Client: What are we starting from?

Consultant: The target is a dinitrogenase iron-molybdenum cofactor biosynthesis protein from Bacillota, or possibly one domain of it. The binder is a 94-residue minibinder. All structures and binding effects here are model predictions, and experiments might disagree.

Target sequence: MRIAVAVDGEIIAAHFGRCEKYLIYDIECSNIISKKVIPNPGHTPGFLPQFLHDMGVNCLIAGGMGIRAQELFSRRGIDVVLGANGPADRAVDNFIKGKLKPGVYENTCSRGEDHDCSHHPGEKKK

Starting binder: GLSEKQRKILSSIMKGYREFFEEARERVRRYAEEGKEELAREAYEELRRDFEDTVAFFQNPRNQRYFAEAYGLSLEEIREIFEEIKERLERLIN

Client: How does the binder sit?

Consultant: Its first helix lays I13, Y17 and F20 against the target's T44 to F47 stretch, while S12 hydrogen-bonds to target D54, and E19 and E23 pair with target arginines. F57 on the second helix and Y66 and F67 on the third gather around the target's P39 to F51 region.

Client: What happens with F20Y and F57W together?

Consultant: The modelled interaction gets weaker. In the parent sequence, F20 rests on target P45, G46 and R68, and F57 on target P41, G42, T44 and F47. Both rings grow, but the mutant cannot be placed reliably, so the cause is unclear.

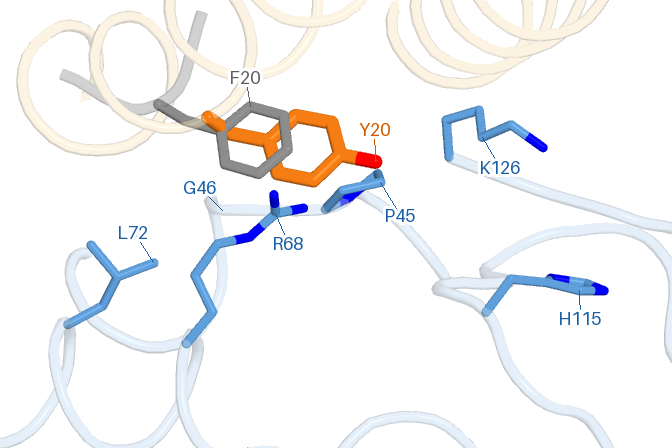
F20Y near target P45, G46, R68 and L72, with the old side chain gray, the new one orange and target residues blue. Dashes in these pictures mark polar contacts in a single prediction; the text goes by what most predictions agree on, which may be fewer bonds.

Client: What about A24S?

Consultant: It is predicted to boost binding greatly, and becomes the parent sequence. Alanine only grazes target R68, whereas serine's hydroxyl hydrogen-bonds to it. The binder's F20 backbone also bonds to R68, and its Y66 to the target's P39 backbone. Securing that flexible arginine may settle the wider interface.

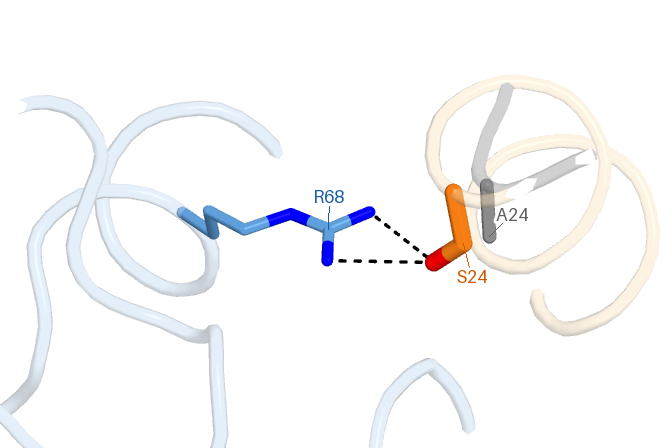
A24S beside target R68.

Client: And F20Y with R27L?

Consultant: Predicted binding is essentially unchanged, so neither is kept. Tyrosine adds a hydrogen bond to target R68 and reaches target L72. Leucine removes a positive charge near R68 but finds no lasting partner. The contacts don't explain why these apparent gains bring nothing.

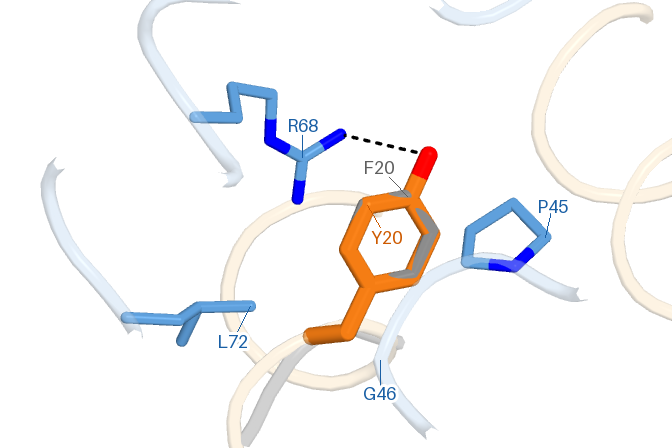
F20Y among target P45, G46, R68 and L72.

Client: How do S24D and E46W fare?

Consultant: They are predicted to diminish binding. Aspartate turns the serine's hydrogen bond to target R68 into a salt bridge, and tryptophan, replacing a marginal second-helix glutamate, leans on target P121. Either could be responsible, and a new salt bridge evidently guarantees nothing.

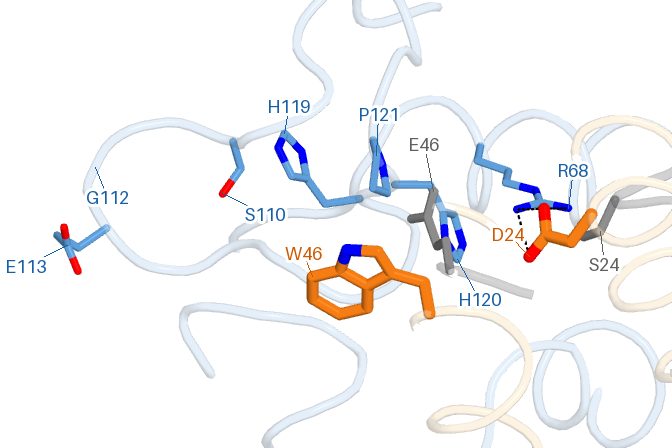
S24D and E46W with target R68, P121 and nearby residues.

Client: What do E46R and F67P do?

Consultant: The modelled interaction gets much weaker, with no dependable placement. Binder E46 hardly meets the target, but F67 covers target P41, F47 and F51. Proline removes that ring and tends to break helices, making it the likelier culprit.

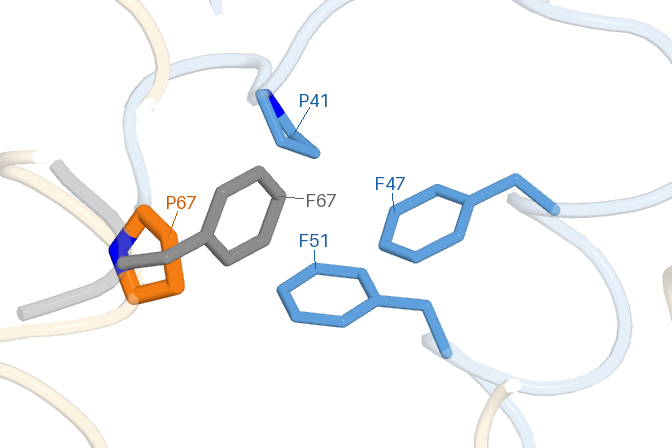
F67P, overlaid on the earlier design's pose, near target P41, F47 and F51.

Client: And S12H alone?

Consultant: Predicted binding falls sharply. Serine hydrogen-bonds to target D54, and with histidine the binder finds no convincing position. The site probably has little room for a ring.

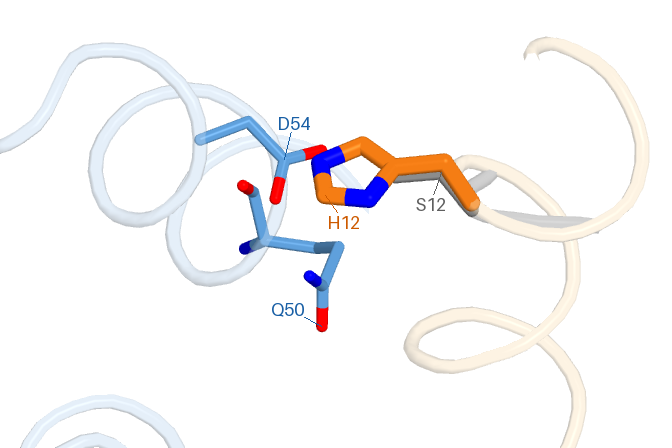
S12H, overlaid on the earlier design's pose, near target Q50 and D54.

Client: What about E23V with Y71K?

Consultant: The pair is predicted to diminish binding severely, and the placement becomes uncertain. Valine cannot reproduce the salt bridge from binder E23 to target R68. Lysine puts a charge where Y71 skims the hydrophobic target F51. Both could hurt.

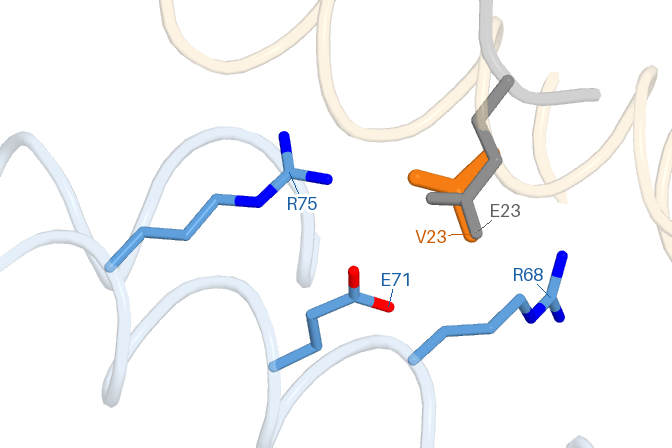
E23V near target R68, E71 and R75.

Client: How does A70F do?

Consultant: The modelled interaction gets stronger, and this mutant becomes the parent sequence. Alanine on the third helix makes no consistent contact, while phenylalanine reaches target F51 and M55. The gain likely comes from covering this nonpolar patch.

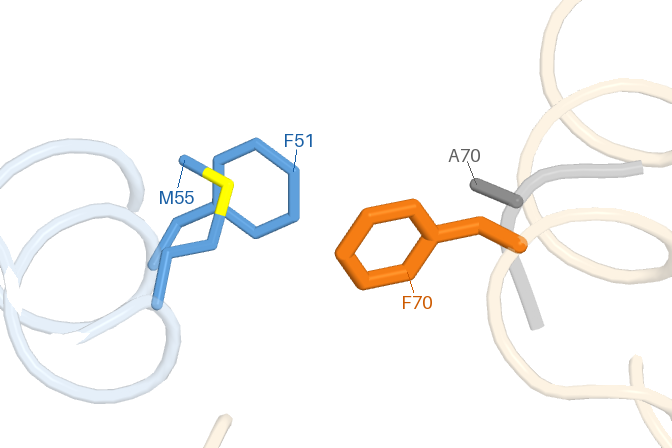
A70F with target F51 and M55.

Client: What if G16S, E19R and Y66F come together?

Consultant: Predicted binding drops steeply, leaving no trustworthy arrangement to inspect. Serine adds bulk near target G46. Arginine reverses the charge that pairs with target R75 and R76. Phenylalanine strips the hydroxyl from the ring lying on target P39 and P41. Repulsion is an obvious suspect, but no substitution is isolated.

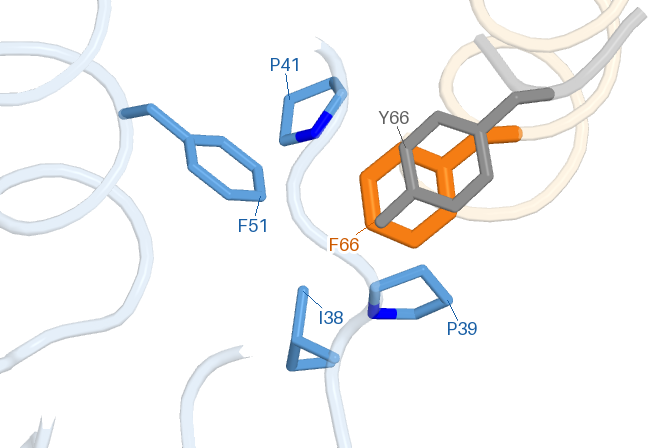
Y66F near target I38, P39, P41 and F51.

Client: And S12T with E23G?

Consultant: The modelled interaction gets weaker. Threonine loses serine's hydrogen bond to target D54 despite also having a hydroxyl, perhaps because its branch changes the fit. Glycine gives up the salt bridge to target R68. Either loss could account for the result.

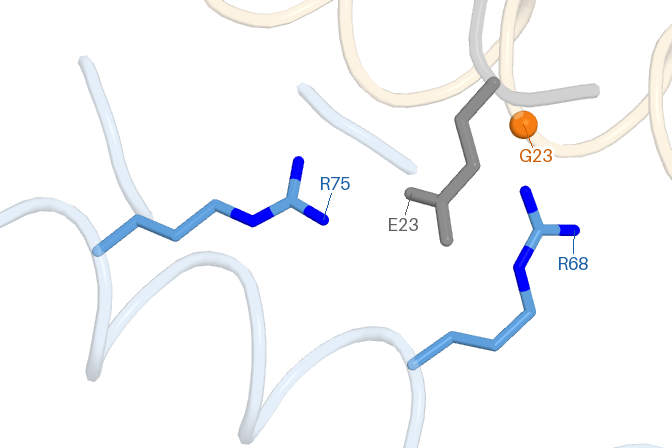
E23G near target R68 and R75.

Client: What comes of E23D and N63I?

Consultant: Together they are predicted to boost binding, and both enter the parent sequence. The shorter acid switches its salt bridge from target R68 to R75, though it lies near the like-charged target E71. Binder residue 63 only brushes target P41 before and after, and binder F57 loses touch with target F47. These mixed changes don't clearly explain the gain.

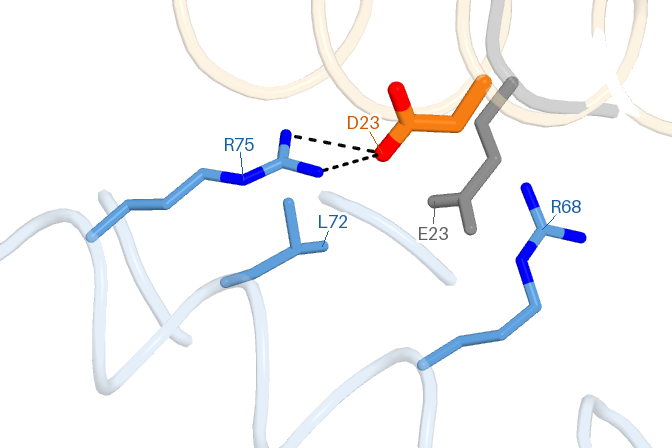
E23D with target R68, L72 and R75.

Client: How about E46D and F57Y?

Consultant: The modelled interaction holds about level, so the parent sequence stays. Aspartate gives up the glutamate's faint contacts. Tyrosine keeps the packing on target P41, G42 and T44 and adds a hydrogen bond to the P41 backbone, with no net benefit for the pair.

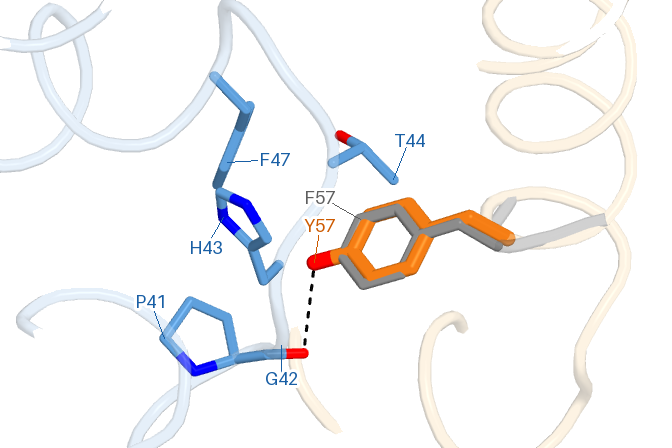
F57Y beside target P41, G42, H43, T44 and F47.

Client: What about S12R, D23E and S24A?

Consultant: They are predicted to diminish binding heavily, and the binder's position is unresolved. The serines that bond to target D54 and R68 both go, and the acid facing target R75 lengthens. Arginine could in principle pair with D54, but may be too large here.

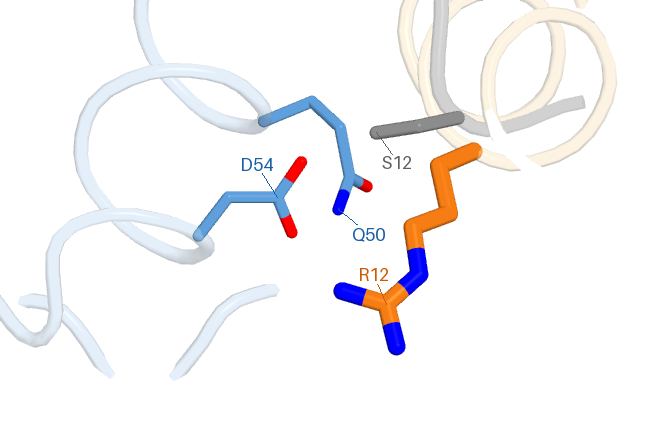
S12R near target Q50 and D54.

Client: And K15N with F20I?

Consultant: The modelled interaction gets far weaker, without a credible fit. Binder K15 is only lightly engaged, whereas F20 spans target P45, G46, R68 and L72. Branched isoleucine probably cannot cover that surface as a flat ring does, though asparagine may contribute to the loss.

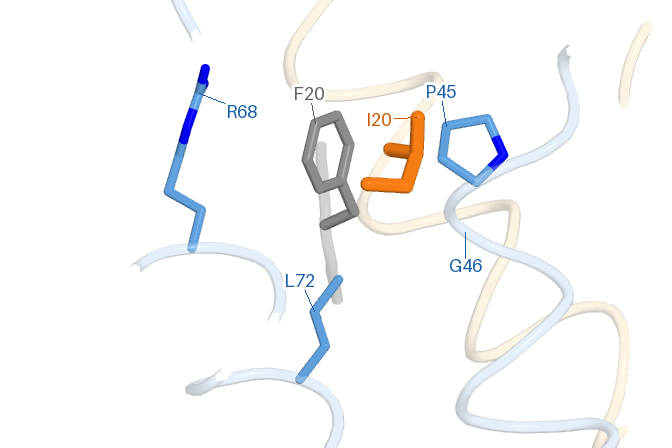
F20I among target P45, G46, R68 and L72.

Client: What does Y66D do by itself?

Consultant: It causes a large fall in predicted binding. Tyrosine lies on target P39 and P41 and hydrogen-bonds to the P39 backbone, while aspartate holds on to neither. A short, charged side chain seems a poor match for nonpolar proline rings.

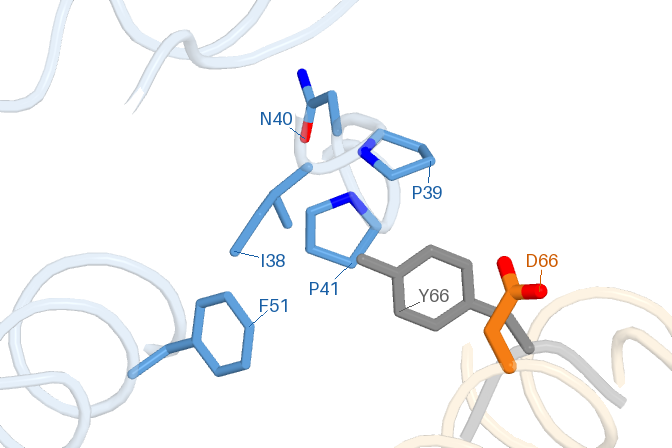
Y66D near target P39, P41 and their neighbors.

Client: And S24G?

Consultant: That is predicted to diminish binding. The hydrogen bond to target R68 shrinks to a glancing contact, which again suggests the hydroxyl matters. Glycine may also loosen the helix.

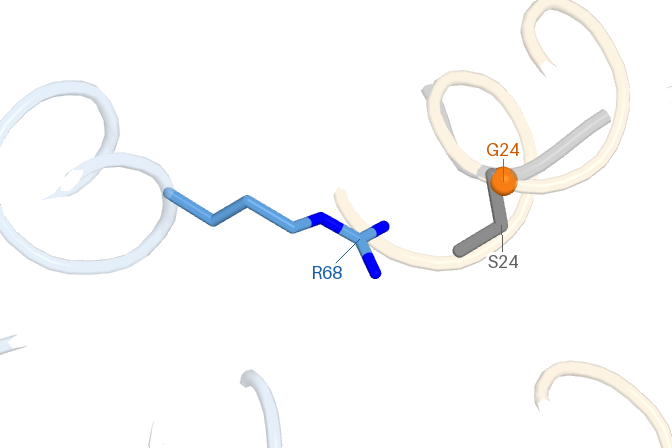
S24G beside target R68.

Client: What happens with Y17M, F20Y and F57W?

Consultant: The modelled interaction gets stronger, and the substitutions are kept. Binder residue 17 gives up its hydrogen bond to target T44, stays on target F47 and gains a backbone-to-backbone bond with target G46. Y20 adds a hydrogen bond to target R68, and W57 restores contact with F47. On the second helix, binder T54 now bonds to T44 and D50 rests on target P45.

F20Y and F57W lower predicted binding in the starting design, so context matters. Methionine might make room for the larger rings, but the parent sequence has also changed elsewhere.

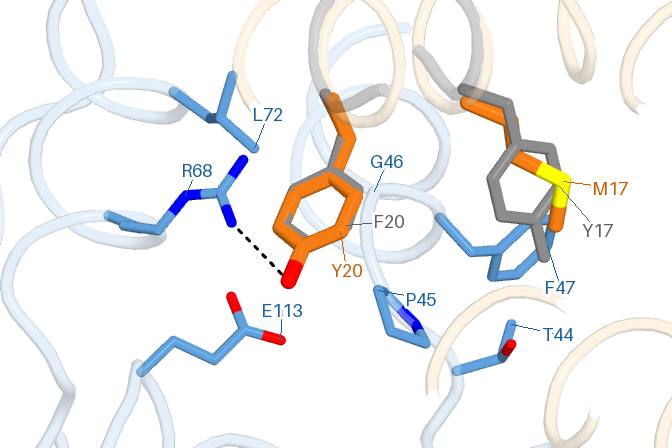
F20Y and Y17M with target T44, P45, G46, F47, R68 and L72.

Client: Which design comes out best overall?

Consultant: That one, with far stronger predicted binding than the start and a confidently modelled interface. It carries Y17M, F20Y, E23D, A24S, F57W, N63I and A70F.

Final binder: GLSEKQRKILSSIMKGMREYFEDSRERVRRYAEEGKEELAREAYEELRRDFEDTVAWFQNPRIQRYFAEFYGLSLEEIREIFEEIKERLERLIN

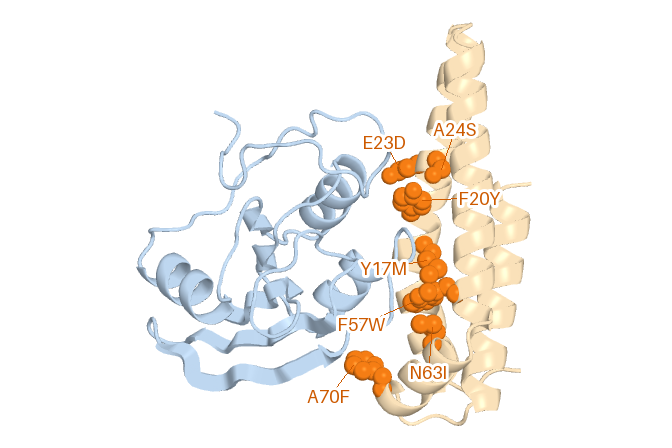
The final complex, with the target pale blue, the binder pale orange and side chains that differ from the start as orange spheres.

Client: So what does this target want from a binder?

Consultant: The predictions favor aromatic cover for its nonpolar surface. That means binder Y66 on target P39 and P41, rings at 57 and 67 around target P41 and F47, F70 on target F51, and a ring at 20 across target P45 to L72. Binder I13 and M17 add packing on target F47.

Around that core, they favor serines at binder positions 12 and 24, facing target D54 and R68, and acids at 19 and 23, facing target R75 and R76. The clearest things to avoid are histidine at 12, glycine at 24 and aspartate at 66. Combined substitutions also warn against a positive charge at 19, isoleucine at 20 and proline at 67. An extra hydrogen bond or salt bridge does not reliably boost predicted binding, so each needs judging alongside its neighbors.